Designing an antibody Fv against a DUF3227 protein

The target's only histidine sits in a loop, in the midst of a binding site otherwise built largely from helices. The target is a DUF3227 domain-containing protein from unclassified Candidatus Bathyarchaeota, and the sequence used may be just one domain of it.

Target: MFIQKSFEVGMVTQKMETFKKALIEAVDEGLLMLGENGRDVVYFRLKQSYALQKEDISGHPEIFVECLRSIFGSGAEVIERAVIKCLYSKLGIEFNAKKGFGFLEYLKEARKAFEEKAN

Starting Fv: VH: QVQLVQSGAEVKKPGASVKVSCRASGYTFTDYRSHWVRQAPGQGLEWMGWSNPSNGKTNYTQKFQGRVTLTTDTSINTAYMELSRLRPDDTAVYYCAREDSSELFGYEFGPWGQGTLVTVSS VL: QSVLTQPPSASGSPGQSVTISCTGTSNFGESILYVSWYQHHPGKAPKLMIYEVDILASGVPDRFSGSKSGNTASLTVSGLQAEDEADYYCNSYAGGGRIVFGGGTKLTVL

Predicted starting complex, target first:
Amino acid sequence: MFIQKSFEVGMVTQKMETFKKALIEAVDEGLLMLGENGRDVVYFRLKQSYALQKEDISGHPEIFVECLRSIFGSGAEVIERAVIKCLYSKLGIEFNAKKGFGFLEYLKEARKAFEEKAN
Amino acid sequence: QVQLVQSGAEVKKPGASVKVSCRASGYTFTDYRSHWVRQAPGQGLEWMGWSNPSNGKTNYTQKFQGRVTLTTDTSINTAYMELSRLRPDDTAVYYCAREDSSELFGYEFGPWGQGTLVTVSS
Amino acid sequence: QSVLTQPPSASGSPGQSVTISCTGTSNFGESILYVSWYQHHPGKAPKLMIYEVDILASGVPDRFSGSKSGNTASLTVSGLQAEDEADYYCNSYAGGGRIVFGGGTKLTVL
């Protein structure tokens, strides 16, 4: 069995950069449910306690989730869902809630759906 | 070709330190974290830590905190692992590995160095 | 001890299928999404087989596959061949920017 040519070569560079930008925008907009000061506290905690700059969240979404859950406990789920819905909207993909899916599972789904999207 | 070439085998006495080098070629060294993994005889793979050559940041497993130091020299594309206060049970093959640039969920390793045997005995 | 638990051994006859499990602790959560599998023949560097639970690494035959259910990831080797005899390790993200390997499974081809 041979592996067909990967579809991600050229698309990975352009589409992945577009995806990562959309994710950062969705994080910023989703965090605004906390108000500007609340959002800035989250970014401060990421930088101080997790050594993660806002611009680098897209490379380490698991650290972003850890930080949110450390601050808000179970309340982090509300923020996570807001970010995910915003991301899906920015990417032009349909959001459908799925049993057992957390933030990172929706993020993986969104990446797949966006990579398969023709435009 | 993308490759990692490690320094040669070392024999050390208990209480000494060892510094293993890992020279990278075929890729932009500062774009990828370097990881260190060891395997003692008859044991499994044990993750030790990573270093990020772009900003000098490191992360170590708690077991090695205080004994391991991971550094990089970007002028020669080389990562270093130094382990101090060596004990006989630090005898192992030490591997460096590049964190693959799998885009969003990148915690896979490749390529790996060839391994460096460090023997700690009286 | 290890956050990822693997059986110490597995075996099968040529042509059969073998499944190796990798089970995280109860708080493993979405770290399961980061599970990768490595094949390790003595004297060689480990080789990536599967990443992100179920994505086949480049150059790996498709008789290797990955899956997950709950806190358990699984590596399945179908059409077992003699060269598949090796140690197999899972690894994953373990919180705090850290990584963990499972204890390893020695696969024997009978």

Every structure and outcome here is a computed prediction, untested by experiment. The prefixes H: and L: mark the binder's heavy and light chains, and target residues, such as the histidine H60, have no prefix. Numbering runs sequentially along each chain. Each trial is built on the running best and compared with it, beginning with the starting Fv.

Trial 1. The mutations are H:E103N, H:Y107M, L:Y34F and L:G96D. In CDR-H3, H:E103 grazes K20 and R111. H:Y107 and L:Y34 each pack against E62 and hydrogen-bond to it, while the L:G96 backbone bonds to E66. The variant's predicted affinity for the target drops sharply, and it is discarded. No reliable pose emerges. Removing both hydroxyls from E62 and placing an acid near E66 are plausible causes, but their effects cannot be separated.

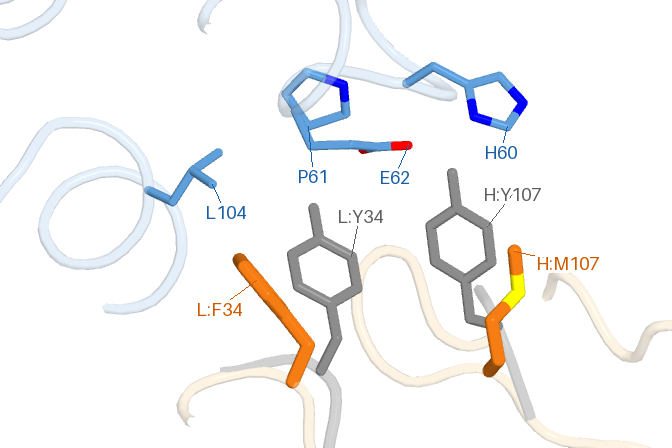
L:Y34F and H:Y107M are laid onto the earlier pose near H60, P61, E62 and L104, with old side chains gray, new ones orange and target residues blue. Each close-up shows one of several predicted models, with close polar atoms joined by dashes; the description keeps to bonds found in a majority of the models.

Trial 2. L:L33D changes a CDR-L1 leucine that rests against L104 and E105. Once this mutation is in place, the binder is predicted to hold the target far more loosely, so the leucine stays. The variant has no dependable pose. Aspartate probably offers poor cover for L104 and is repelled by E105.

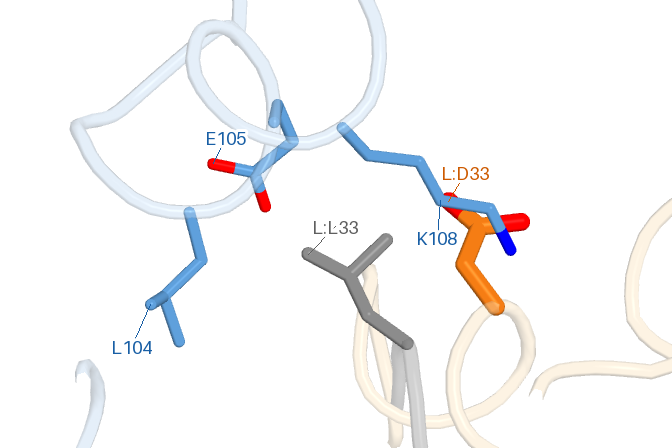
L:L33D is shown with L104, E105 and K108.

Trial 3. H:R33F replaces a CDR-H1 arginine that lies against H60. With this mutation, the binder ends up binding better in the prediction and becomes the running best. The phenylalanine contacts L52 and D56 as well as H60. H:W50 gains packing on H60 and I63, and H:N52 bonds to the A51 backbone, though L:E52 loses a backbone hydrogen bond to K108. A flat, nonpolar ring likely suits the surface around L52 better than a flexible cation.

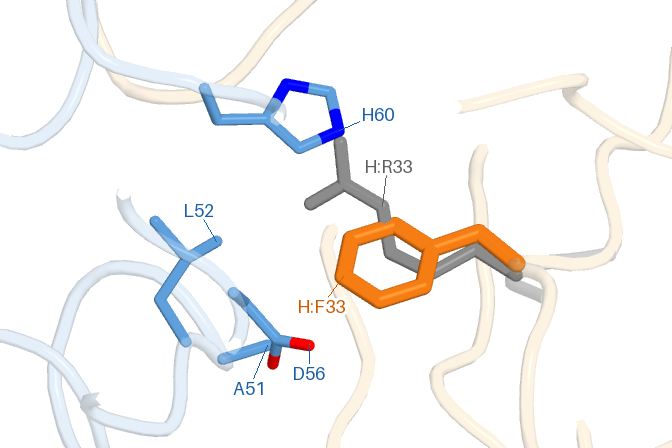
H:R33F is shown near A51, L52, D56 and H60, with the old binder laid onto the new pose.

Trial 4. L:G97R puts arginine in place of a CDR-L3 glycine that only brushes Y50, I63 and E66. If this is engineered into the binder, the target is expected to find it a looser partner, and the glycine is retained. The arginine hydrogen-bonds to H60 and the A51 backbone and packs against H60 and I63. However, the pose shifts, and H:F33 comes away from L52, D56 and H60. The long side chain seems to make its contacts at the expense of more useful ones.

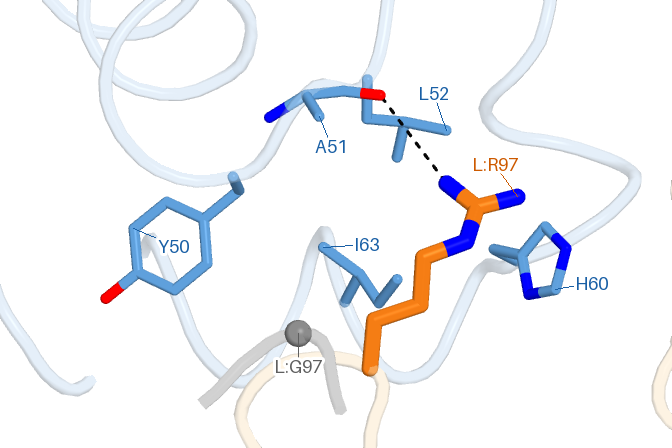
L:G97R is shown with Y50, A51, L52, H60 and I63.

Trial 5. This trial combines H:K57N, H:S102D, L:G29V and L:I99V. H:K57 in CDR-H2 leans on K47 and A51, the H:S102 backbone bonds to K20, and neither light-chain residue makes steady contact. In short, predicted binding is much better, and all four mutations carry forward. H:N57 hydrogen-bonds to the A51 backbone, H:D102 keeps the bond to K20, L:V29 grazes R69 and L:V99 stays clear of the target. H:W50 moves from H60 and I63 to A51, while H:N52 gives up its A51 bond. L:F28 now meets E66, and L:Y34 meets L104. Removing a positive charge beside K47 may help, though no single mutation can be credited.

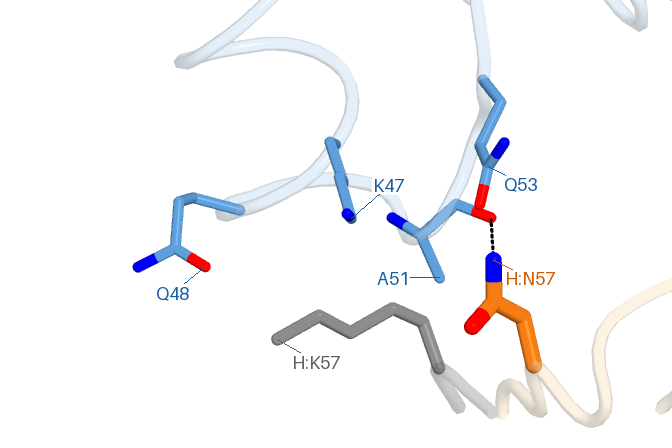
H:K57N is shown with K47, Q48, A51 and Q53.

Trial 6. The mutations are H:F105M, L:G29V's further change L:V29R, and L:G95Y. H:F105 in CDR-H3 packs against F19, P61, L107 and R111, whereas L:V29 skims R69 and L:G95 skims E66. Computed affinity falls steeply, leaving the running best unchanged. In a shifted pose, the methionine lies on P61 and E62, L:R29 finds no steady partner and L:Y95 packs on E66. The recently gained L:F28 and L:Y34 packing disappears. Losing the ring from the hydrophobic patch may be responsible, as may the extra bulk in the light chain.

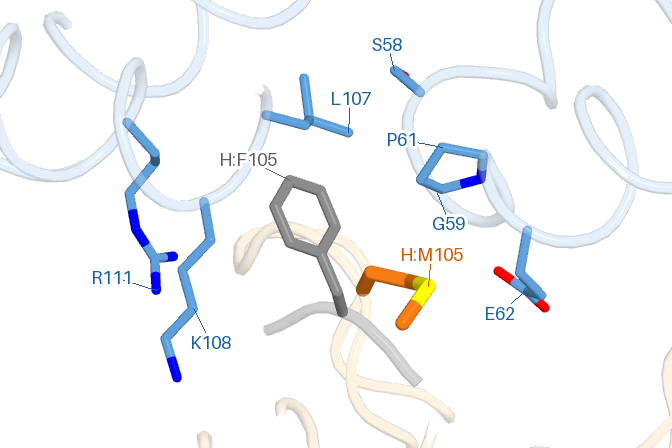
H:F105M is shown with S58, G59, P61, E62, L107, K108 and R111.

Trial 7. L:Y93L alters a CDR-L3 tyrosine that packs against E62, I63 and E66 and hydrogen-bonds to E66. Once the leucine is installed, modelled binding is far looser, and the mutation is dropped. Leucine reaches only E62. H:Y107 also loses its hydrogen bond to E62, and L:F28 leaves E66. A branched, nonpolar side chain probably sits poorly among these carboxylates and unsettles its neighbours.

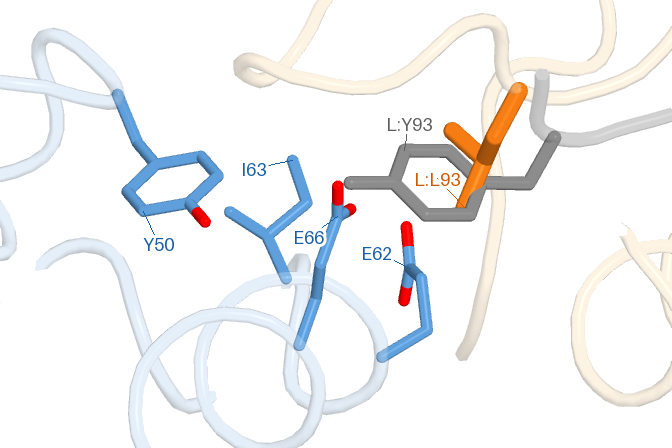
L:Y93L is shown with Y50, E62, I63 and E66.

Trial 8. H:E99Q swaps acid for amide at a CDR-H3 residue that hydrogen-bonds to H60. The binder ends up with worse predicted binding, so glutamate stays. The glutamine only brushes G59 and H60. Since the two side chains are nearly the same size, the charge likely matters, particularly if the histidine is partly protonated.

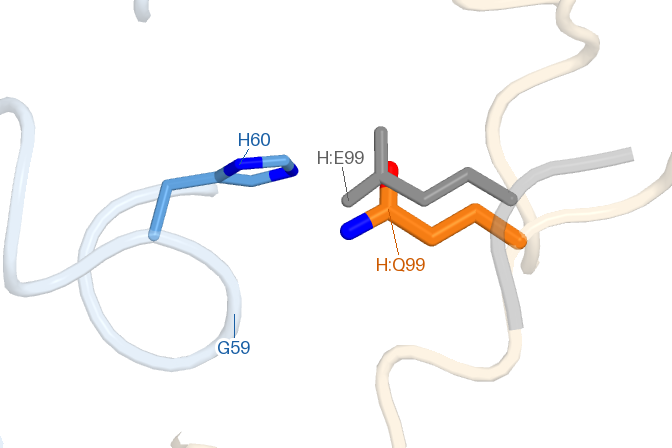
H:E99Q is shown with G59 and H60.

Trial 9. H:E103Y, L:Y93S and L:G96K enter together. H:E103 rests on M16, L:Y93 has its contacts with E62, I63 and E66, and the L:G96 backbone bonds to E66. The target is predicted to find this variant a tighter partner, and it becomes the running best. The H:Y103 backbone takes over the K20 hydrogen bond from H:D102, L:S93 just grazes E66, and L:K96 preserves the backbone bond to E66. H:W50 gains L52, and H:L104 gains L107 and K108 as H:F105 leaves L107 and R111. Tyrosine at L:93 is thus dispensable in this combination. A small polar serine may fit where leucine does not, and lysine may complement the acidic surface, but neither is tested alone.

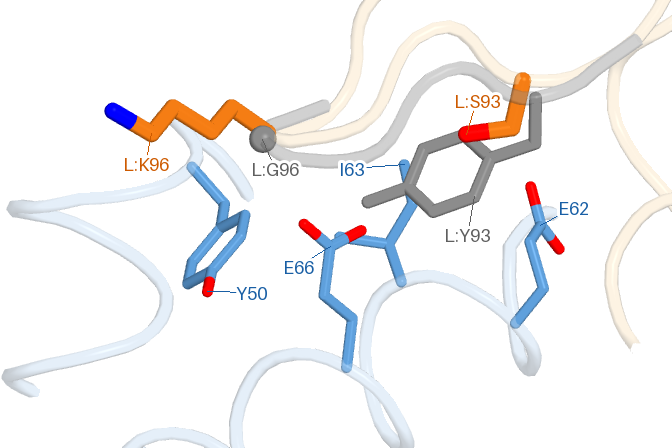
L:Y93S and L:G96K are shown with Y50, E62, I63 and E66.

Trial 10. The mutations are H:F33R, H:Y103A, L:E30G and L:Y34L. H:F33 packs on L52 and D56, and the H:Y103 backbone bonds to K20. In CDR-L1, L:E30 forms a salt bridge with R69 and touches L104, though it lies close to the like-charged E105, while L:Y34 contacts E62 and L104. Put briefly, predicted binding is much worse, and nothing is kept. The arginine only skims A51, L52 and H60, the alanine hardly reaches K20, the glycine makes no steady contact and the leucine holds only E62. CDR-H2 also loses contacts with A51, L52 and D56. Reversing the gain of trial 3 probably contributes, and losing the salt bridge may add to it.

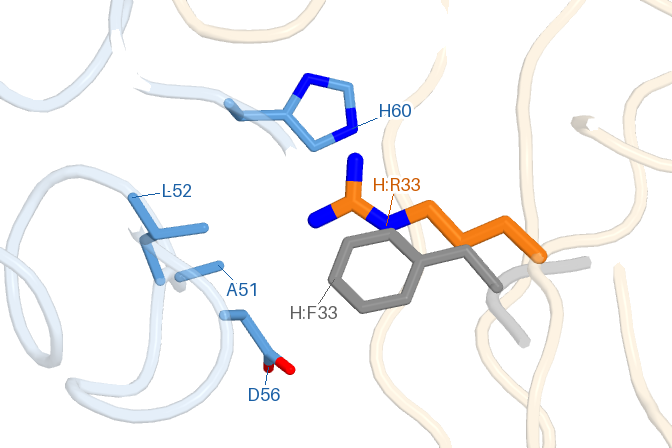
H:F33R is shown with A51, L52, D56 and H60.

Trial 11. This trial joins H:D102M, H:F105T, L:E30V and L:E52Q. H:D102 lightly touches T13 and M16, and H:F105 packs against P61, E62, L104 and K108. L:E30 pairs with R69, while L:E52 in CDR-L2 rests on K108 and pairs with R111. The variant's predicted affinity decreases greatly, and it is set aside. No trustworthy pose is available. Removing both salt bridges along with a central aromatic ring could explain the loss, but the individual costs are unknown.

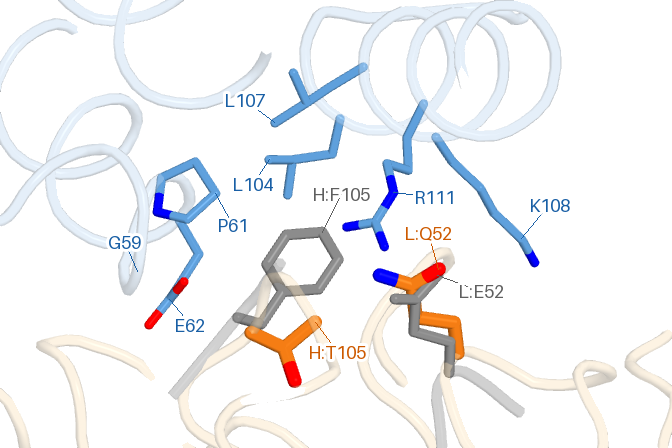
H:F105T and L:E52Q are shown with G59, P61, E62, L104, L107, K108 and R111.

Trial 12. The mutations are H:E99Q, L:E30H, L:Y34V and L:S93N. Beforehand, H:E99 bonds to H60, L:E30 pairs with R69, L:Y34 covers E62 and L104, and L:S93 grazes E66. Once they are made, the binder is expected to bind more loosely, so the running best stands. This time H:Q99 does hydrogen-bond to H60, and to the G59 backbone. L:H30 packs along G102, F103 and L104 without the salt bridge, L:V34 touches only L104, and L:N93 rests on E62. Neutral contacts may not make up for the two lost charges, a reading consistent with trial 8.

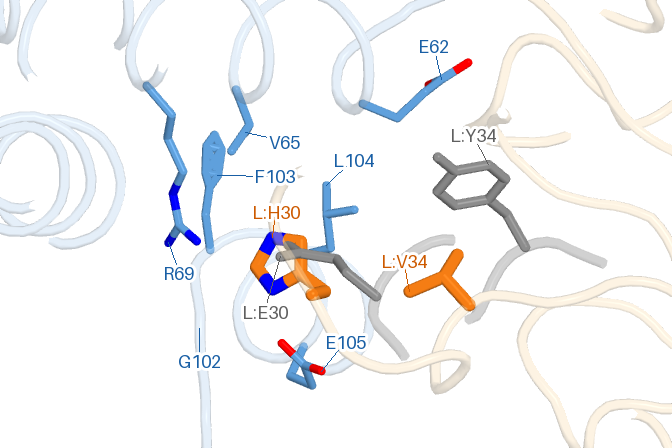
L:E30H and L:Y34V are shown with E62, V65, R69, G102, F103, L104 and E105.

Trial 13. H:W50V, H:N57H, H:L104F and L:E30D are made together. H:W50 lies on A51 and L52, and H:N57 bonds to the A51 backbone. H:L104 nestles against F19, L107, K108 and R111, and L:E30 reaches R69. The binder ends up binding far worse by prediction, and the set is rejected. Without a credible pose, the cause is uncertain. Valine may leave a gap, phenylalanine may crowd the leucine's niche, or aspartate may fall short of R69.

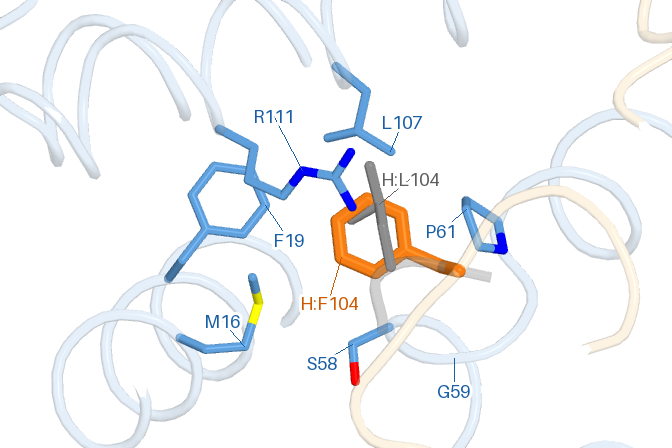
H:L104F is shown with M16, F19, S58, G59, P61, L107 and R111.

Trial 14. L:Y34L, on its own, replaces the tyrosine that packs against E62 and L104. The target is predicted to find the binder an essentially unchanged partner, and the running best keeps its tyrosine. Leucine maintains both contacts, while a backbone hydrogen bond to K108 passes from L:L33 to L:E52. Nonpolar bulk appears sufficient here, which suggests that the loss in trial 10 depends on the accompanying mutations.

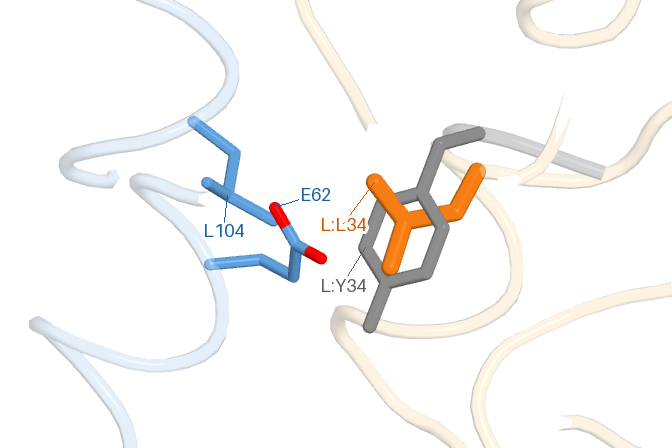
L:Y34L is shown with E62 and L104.

The best design overall comes from trial 9. It carries H:R33F, H:K57N, H:S102D, H:E103Y, L:G29V, L:Y93S, L:G96K and L:I99V. It is predicted to bind far better than the starting Fv, and its interface is modelled with confidence.

Final Fv: VH: QVQLVQSGAEVKKPGASVKVSCRASGYTFTDYFSHWVRQAPGQGLEWMGWSNPSNGNTNYTQKFQGRVTLTTDTSINTAYMELSRLRPDDTAVYYCAREDSDYLFGYEFGPWGQGTLVTVSS VL: QSVLTQPPSASGSPGQSVTISCTGTSNFVESILYVSWYQHHPGKAPKLMIYEVDILASGVPDRFSGSKSGNTASLTVSGLQAEDEADYYCNSSAGKGRVVFGGGTKLTVL

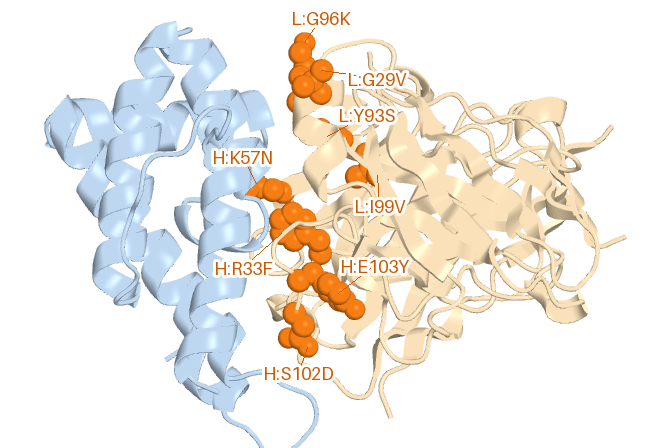
The whole final complex is shown with the target pale blue, the binder pale orange and side chains that differ from the start as orange spheres.

The predictions favor a binder that covers the target's nonpolar patches and matches the charges around them. Near the histidine, they favor phenylalanine at H:33 against L52 and D56, and glutamate at H:99 for H60. On the L104 and E105 surface, they favor leucine over an acid at L:33, while L:34 accepts tyrosine or leucine. These preferences rest on single mutations.

The remaining interface is supported less directly, by the final pose and combined mutations. H:W50 and H:N57 hold the A51 and L52 loop, and the hydrophobic pair H:L104 and H:F105 spans F19, P61, L104 and L107. H:Y107 supplies a hydrogen bond to E62, the glutamates L:E30 and L:E52 pair with R69 and R111, and backbone groups engage K20, G59, E66 and K108. The predictions disfavor arginine at H:33 or L:97, aspartate at L:33, leucine at L:93 and glutamine at H:99. They also caution against stripping several established contacts at once, or adding new ones that push the binder out of its pose.